The target was adenylyl-sulfate kinase from Pigmentiphaga aceris, or possibly one domain of it: MALSVLPTSDVRTLWFTGLSGAGKTTLAQGLLARYQAAGRPALVLDGDQMRQGLNRDLGFAREDRLENARRLAEVAKLLNAAGVTAIVAIISPYADDRAMARKIVGAPFAEIHLDASIQVCAARDVKGWYARAAAGDLPGFTGVSAPYEPPSQPDLVVHTGGDSVDACLATLGGFLRV

The starting design was a minibinder of 67 residues: SSSSVEIFIDLLELIEDQLKNGHYTKETAKIIAKALLKAFSESADASTREELEKQAKEFLKKIEKLN

Here is the predicted structure of the unmutated complex.
């Protein structure tokens, strides 16, 4: 049987996963411009922004990351019911948490791996987080003192470690038809 | 835990931020805000629905005045 694997324009929740510095915020914001041009309403749920409001009570312990993912999945579900695409831009380092998020949101959901190695992300160190983690100032920092579990069957891999921002956006746009 | 009105306000703040940073137009921001109002109102009691409508009206006036 020839498999027809077609990207679906139906995807209503994009769930990013990737290390700090893997390009989540940059790509999520670039996608908003594409959704605007396509006339399709979308909203970015950025982890750092959400921690300034809805998630202000959450830290970075394992249980906090589970609850962060759960809350963002529930918000994404509400957005989807309202006809709004949710772009969830968090590290989401645990496979079980991403599976839970998919279950809460339901179809249509895409797990998108922003694939950049720890070496590339640490060399970029845009916000100085890796230097602080190496100094012991950020306990529980993903990829340094806490684990990152890459997805085994992501719906899309975006090679942010080697590809330009424009190439990554083109890959996302082709998959999402935006 | 946050109330549905507090969650709605937080989402309106996300919309405003993304509009101000140039990621979409006032038209798109209004569409998203109105869609959220409808979705949140469907499960809300009367007093909560009234507060949601107040917050949405204030938000729509606010973003209409942005350059």
């Amino acid at each position: 049987m020839a498999l027809s694997v077609l990207p679906t324009s139906d995807v209503r929740t994009l769930w990013f996963t990737g290390l700090s510095g893997a390009g989540k915020t940059t790509l999520a914001q670039g996608l908003l411009a594409r959704y605007q041009a396509a006339g399709r309403p979308a909203l970015v749920l950025d982890g750092d922004q959400m921690r300034q409001g809805l998630n202000r009570d959450l830290g970075f312990a394992r249980e906090d990351r589970l609850e962060n993912a759960r809350r963002l999945a529930e918000v994404a579900k509400l957005l989807n019911a309202a006809g709004v695409t949710a772009i969830v831009a968090i590290i989401s380092p645990y496979a079980d948490d991403r599976a839970m998020a998919r279950k809460i949101v339901g179809a249509p959901f895409a797990e998108i791996h922003l694939d950049a190695s720890i070496q590339v992300c640490a060399a970029r160190d845009v916000k100085g987080w890796y230097a602080r983690a190496a100094a012991g100032d950020l306990p529980g920092f993903t990829g340094v003192s806490a684990p990152y579990e890459p997805p085994s069957q992501p719906d899309l891999v975006v090679h942010t470690g080697g590809d330009s921002v424009d190439a990554c956006l083109a890959t996302l746009g082709g998959f999402l038809r935006v | 835990s946050s109330s549905s009105v507090e969650i709605f306000i937080d989402l309106l703040e996300l919309i405003e931020d993304q509009l101000k940073n140039g990621h979409y137009t006032k038209e798109t921001a209004k569409i998203i805000a109105k869609a959220l109002l409808k979705a949140f109102s469907e499960s809300a009691d009367a007093s909560t629905r009234e507060e949601l409508e107040k917050q949405a009206k204030e938000f729509l006036k606010k973003i209409e005045k942005l350059n």

The site on the target combined a strand running from Ala42 to Leu45 with the helices and loops around it. It offered nonpolar side chains, including Leu32, Leu43, Val75, Leu78 and Leu79, alongside the polar Gln29, Gln36 and Gln49. The binder met this surface with two helices and their connecting loop. All structures and binding outcomes here are predictions, with no experimental measurements behind them. Each candidate carried several swaps in the binder and was compared with the parent, the best design up to that point.

The first candidate changed leucine 11 to arginine, isoleucine 15 to leucine, isoleucine 32 to valine and leucine 36 to alanine. Predicted binding was far weaker, and no reliable pose emerged. In the parent, these residues had rested against target Val75, Leu43, Pro41 with Val84, and Leu79, respectively. Arginine probably brought a charge into this oily patch, while valine and alanine offered less surface to cover it.

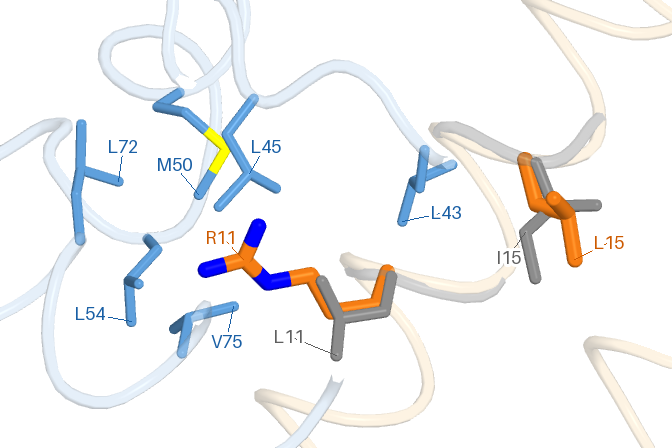
Leucine 11 to arginine and isoleucine 15 to leucine, laid onto the parent's pose near target Leu43 and Val75, with old side chains gray, new ones orange and target residues blue. Each close-up shows one of several predicted models, with close polar atoms joined by dashes; only those that persist from model to model count as bonds in the text.

The second candidate changed aspartate 10 to glycine, leucine 11 to histidine, alanine 35 to methionine and phenylalanine 40 to leucine. By the model, it was much less likely to bind, and its placement was uncertain. Binder Asp10 had hydrogen-bonded to the backbone of target Leu54, which a glycine has no side chain to do. Glycine also tends to loosen helices, and histidine was a polar substitute for the leucine facing target Val75. Any of these might have contributed.

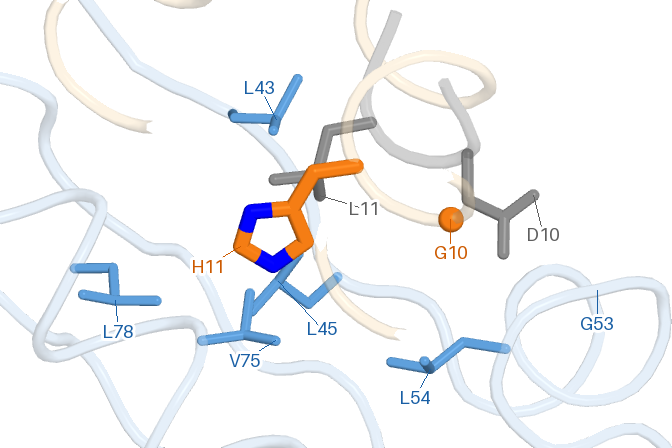
Leucine 11 to histidine and aspartate 10 to glycine, near target Gly53, Leu54 and Val75.

Next came aspartate 10 to lysine, tyrosine 24 to valine, isoleucine 32 to leucine and alanine 35 to methionine. Predicted affinity decreased sharply. The new residues at 24 and 32 kept their predecessors' partners, but lysine lost the bond to target Leu54, and methionine reached target Pro41, Gly83 and Val84 instead of Ala82. Binder Leu11 moved from target Val75 to Leu79, and binder Gln18 stopped packing against target Leu32 and Val44, suggesting that the fit had shifted.

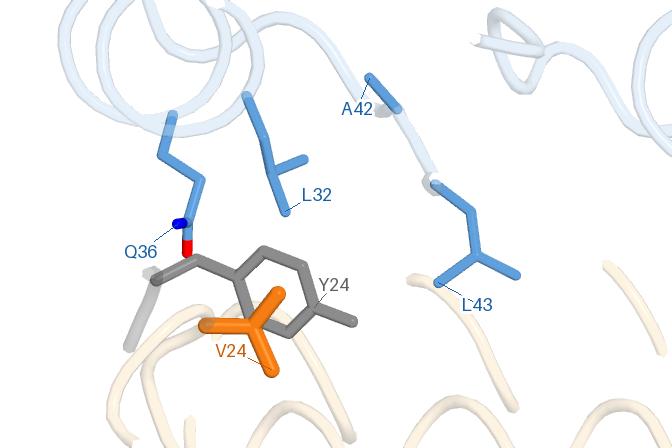
Tyrosine 24 to valine, near target Leu32 and Gln36.

The fourth candidate combined aspartate 10 to serine, glutamine 18 to asparagine, isoleucine 32 to phenylalanine and leucine 36 to methionine. Predicted binding was much weaker, with no dependable pose. Binder Gln18 had lain against target Leu32 and Val44 and hydrogen-bonded to the Val44 backbone. Asparagine has the same amide on a shorter arm and may have fallen short, although the ring at 32 could also have crowded the interface.

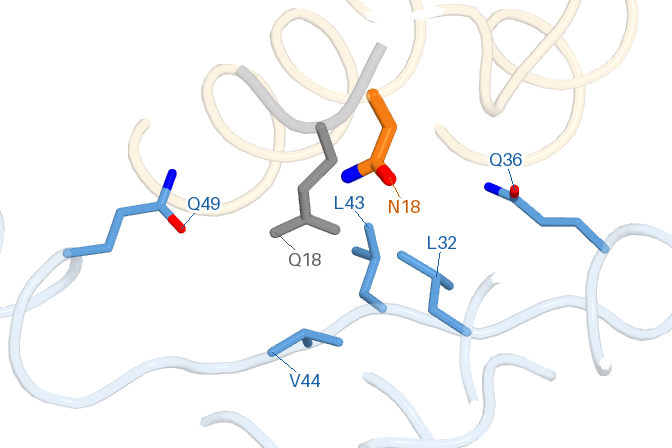
Glutamine 18 to asparagine, near target Leu32 and Val44.

With aspartate 17 to lysine, histidine 23 to leucine and threonine 28 to methionine, predicted affinity was essentially unchanged. Lysine gave up a hydrogen bond to target Gln49, while leucine kept histidine's contacts with target Gln29 and Leu32. Methionine traded a hydrogen bond to target Gln36 for packing across Gln36, Gly39 and Pro41, and the backbone of binder Thr25 also lost its bond to that glutamine. Added packing may have offset the missing bonds.

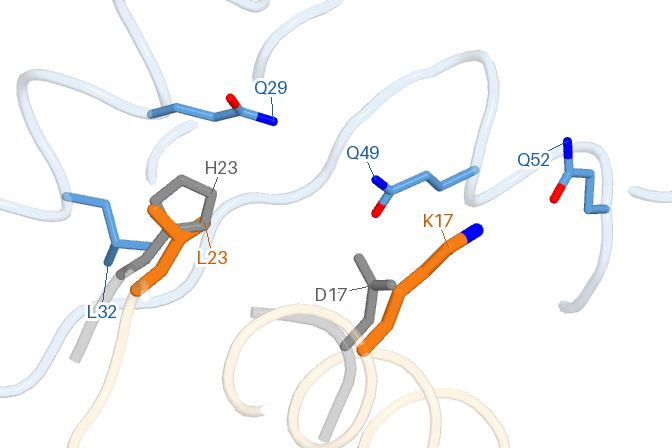
Histidine 23 to leucine and aspartate 17 to lysine, near target Gln29, Leu32 and Gln49.

The sixth candidate changed aspartate 10 to serine, glutamate 13 to aspartate, isoleucine 15 to alanine and threonine 28 to methionine. Predicted affinity increased, and this became the parent. Methionine again spread across target Gln36, Gly39 and Pro41, this time without the loss of the bonds from binder Asp17 and Thr25. Serine only grazed target Leu54, and residue 13 had no lasting contact. Alanine largely withdrew from target Leu43, which binder Leu11 now reached. The methionine's wider coverage was a plausible source of the gain, but was not tested alone.

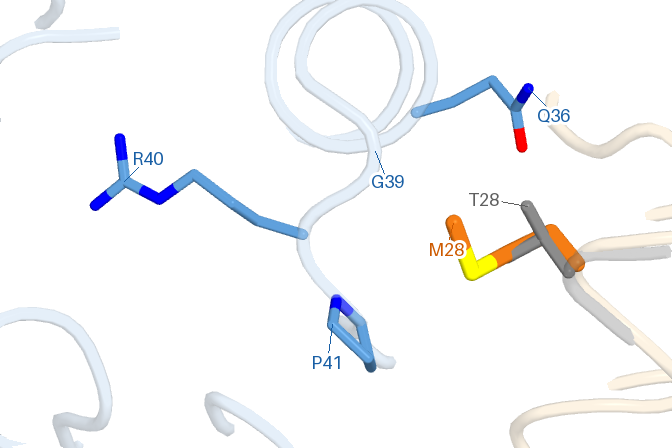
Threonine 28 to methionine, near target Gln36, Gly39 and Pro41.

The new parent received serine 10 to phenylalanine, leucine 11 to glutamate, methionine 28 to arginine and phenylalanine 40 to tyrosine. The result was far less likely to bind, by the model, which could not place it with confidence. Binder Leu11 had been nestled among target Leu43, Val75 and Leu79, where a carboxylate would probably shed water without finding a partner. Arginine likewise put a charge where methionine had covered target Pro41.

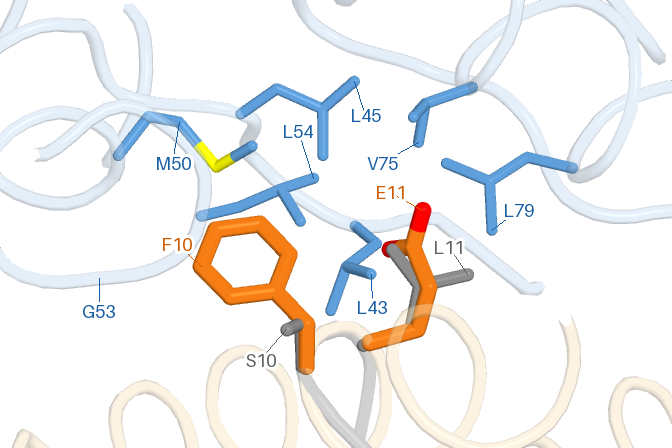
Leucine 11 to glutamate and serine 10 to phenylalanine, laid onto the parent's pose near target Leu43, Leu54, Val75 and Leu79.

The eighth candidate carried serine 10 to tryptophan, glutamine 18 to valine and isoleucine 31 to valine. Predicted affinity fell steeply. Tryptophan found new packing against target Leu45, Met50 and Leu54, and residue 31 still only brushed target Pro41. Valine at 18, however, lost the hydrogen bond to target Val44, and the bond between binder Asp17 and target Gln49 disappeared too. Either the missing amide or the bulky ring could have unsettled the first helix.

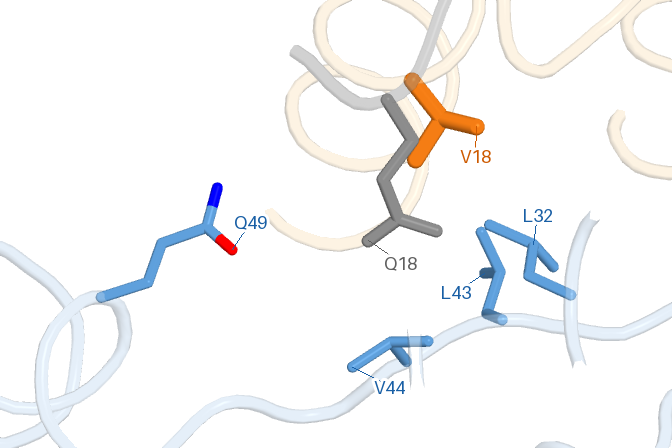
Glutamine 18 to valine, near target Leu32 and Val44.

The following swaps were asparagine 21 to glutamine, histidine 23 to leucine and tyrosine 24 to isoleucine. Predicted binding was stronger, and all three were carried forward. Glutamine, one carbon longer than asparagine, formed a new hydrogen bond to target Gln29. Leucine and isoleucine both lay against target Leu32, a natural partner for aliphatic side chains. These features apparently outweighed the loss of tyrosine's contacts with target Ala42 and Leu43, including a bond to the Ala42 backbone.

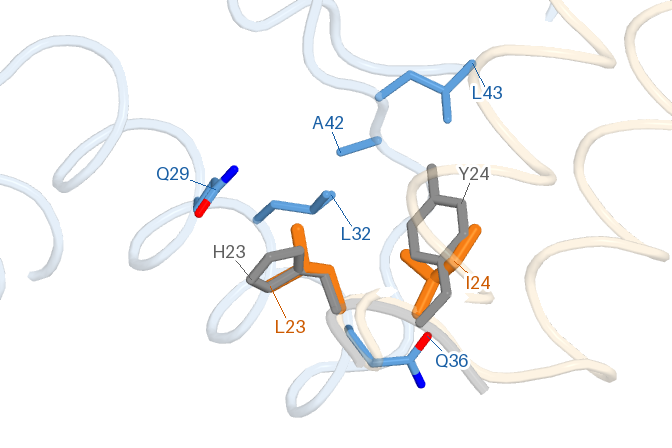
Tyrosine 24 to isoleucine and histidine 23 to leucine, near target Gln29, Leu32 and Ala42.

The tenth candidate changed leucine 11 to valine, leucine 14 to threonine and methionine 28 to tyrosine. Predicted binding stayed about the same, so the parent was retained. Valine kept target Leu79 but lost Val75, and threonine touched target Leu43 instead of Gln49 and Met50. Tyrosine added hydrogen bonds to the backbone of target Arg40 and Ala42, while binder Gln21 lost its bond to target Gln29. Gains and losses seemed to cancel.

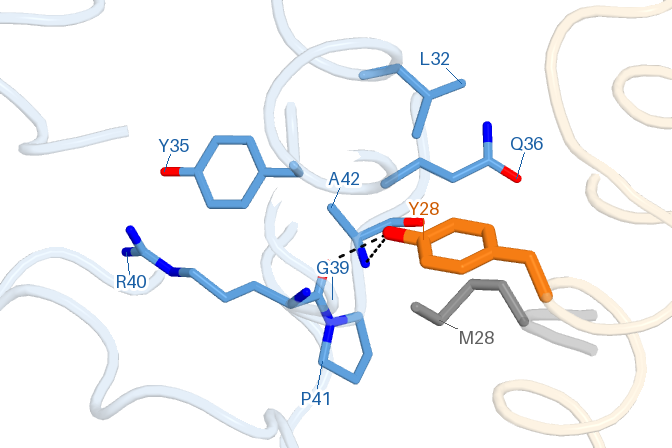
Methionine 28 to tyrosine, near target Gln36, Arg40, Pro41 and Ala42.

Another candidate combined leucine 14 to alanine, glutamate 27 to alanine, alanine 35 to arginine and alanine 39 to valine. It was more likely to bind, by the model, and replaced the parent. Arginine kept the contact with target Ala82 and added a hydrogen bond to the Gly83 backbone, while valine covered target Ala81 as well as Ala82. Residue 27 stayed clear of the target. Alanine at 14 made only light contact, yet binder Gln18 gained packing against target Leu43, and binder Leu36 against target Leu79. The smaller residue may have let the helices settle, though its share of the gain could not be separated.

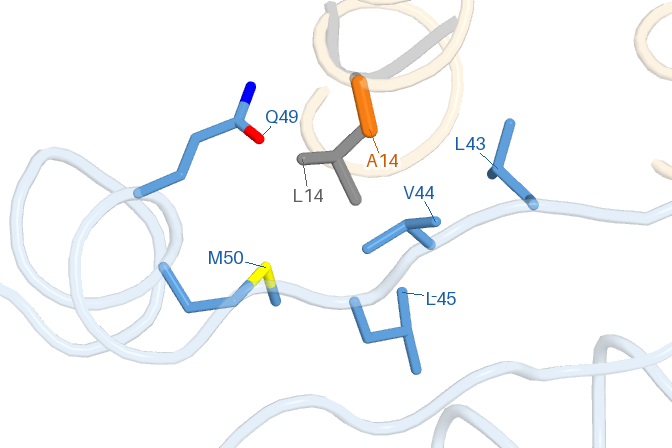
Leucine 14 to alanine, near target Leu43, Val44, Gln49 and Met50.

After isoleucine 7 to valine, aspartate 13 to serine and leucine 36 to phenylalanine, predicted affinity held roughly level. Valine still met target Leu54, and serine gave up only a glancing contact with target Gln49. Phenylalanine extended beyond target Leu79 to Leu43, Ala82 and Val84. The ring fitted this nonpolar patch, but the extra contacts brought the candidate no evident benefit.

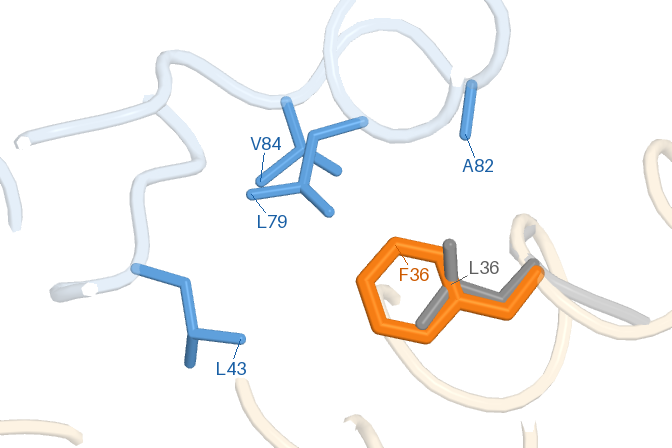
Leucine 36 to phenylalanine, near target Leu43, Leu79, Ala82 and Val84.

The thirteenth candidate changed aspartate 13 to serine, aspartate 17 to arginine, leucine 23 to methionine and isoleucine 31 to valine. It was about as likely to bind as the parent, by the model. Despite the reversed charge, arginine still hydrogen-bonded to target Gln49, whose amide can both donate and accept. Methionine kept leucine's partners, and residues 13 and 31 remained peripheral. Binder Gln21 lost its bond to target Gln29 without an obvious net cost.

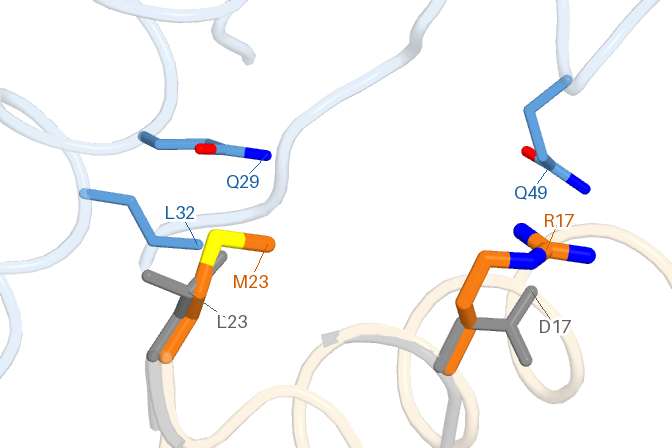
Leucine 23 to methionine and aspartate 17 to arginine, near target Gln29, Leu32 and Gln49.

A further candidate changed isoleucine 24 to alanine, threonine 25 to valine and leucine 36 to phenylalanine. Predicted binding was weaker. Alanine touched target Gln36 but no longer covered Leu32, and valine kept the backbone hydrogen bond to target Gln36 while losing threonine's packing there. Phenylalanine made the same contacts as when it had been tolerated, so the loop swaps were the likelier cause.

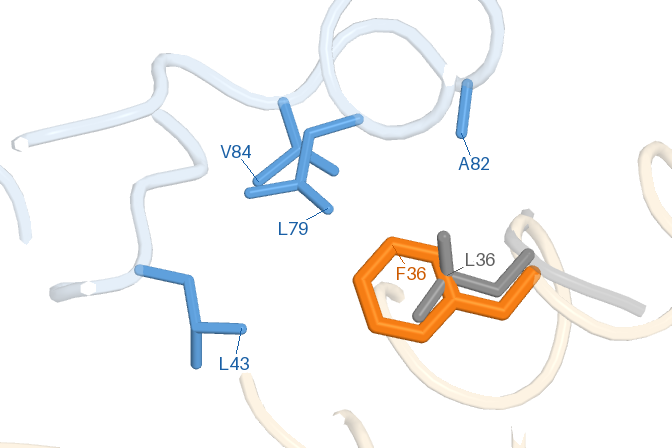
Leucine 36 to phenylalanine, with target Leu43, Leu79, Ala82 and Val84.

The fifteenth candidate carried serine 1 to lysine, alanine 14 to tryptophan, isoleucine 31 to histidine and arginine 35 to valine. Predicted affinity decreased greatly, and no convincing pose was found. Binder Ala14 had sat close to target Leu43, Val44 and Gln49, where tryptophan probably lacked room. The swaps also removed the side chains of binder Ser1 and Arg35, residues that had hydrogen-bonded to target Arg71 and Gly83, respectively.

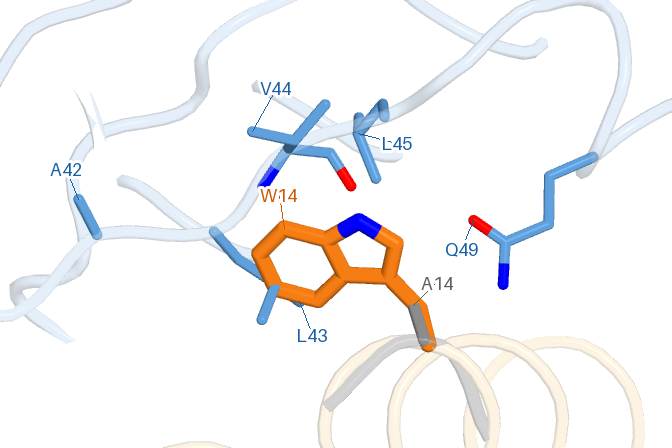
Alanine 14 to tryptophan, laid onto the parent's pose near target Leu43, Val44 and Gln49.

The best design overall was the eleventh candidate, which also inherited the swaps of the sixth and ninth. Its interface was modelled with confidence, and its predicted binding was far stronger than that of the starting design: SSSSVEIFISLLDAAEDQLKQGLITKAMAKIIAKRLLKVFSESADASTREELEKQAKEFLKKIEKLN

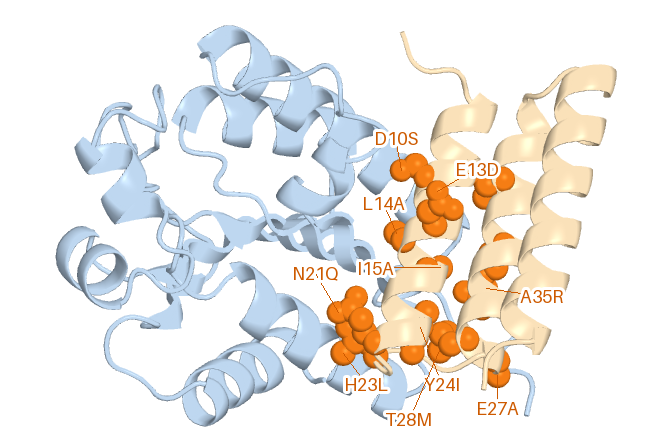
The whole final complex, with the target pale blue, the binder pale orange and the side chains that differ from the start shown as orange spheres.

The predictions favored a binder with a nonpolar core facing target Val75, Leu78, Leu79 and Val84, supplied by Leu11, Ile32, Leu36 and Phe40. Valine at 11 and phenylalanine at 36 were tolerated. They also favored nonpolar residues at 23 and 24 over target Leu32, methionine or tyrosine at 28 over target Pro41, and valine at 39 over target Ala81 and Ala82. Around this packing, binder Gln18 and Arg35 bonded to the target backbone at Val44 and Gly83, while binder Asp17, Gln21 and the Thr25 backbone bonded to target Gln49, Gln29 and Gln36.

The features to avoid, by the model, were a charged or polar residue at 11, a large ring at 10 or 14, a shorter side chain at 18 and alanine at 24. Because swaps always came in groups, these preferences remained inferences, best supported where a pattern recurred, as at binder positions 11 and 18.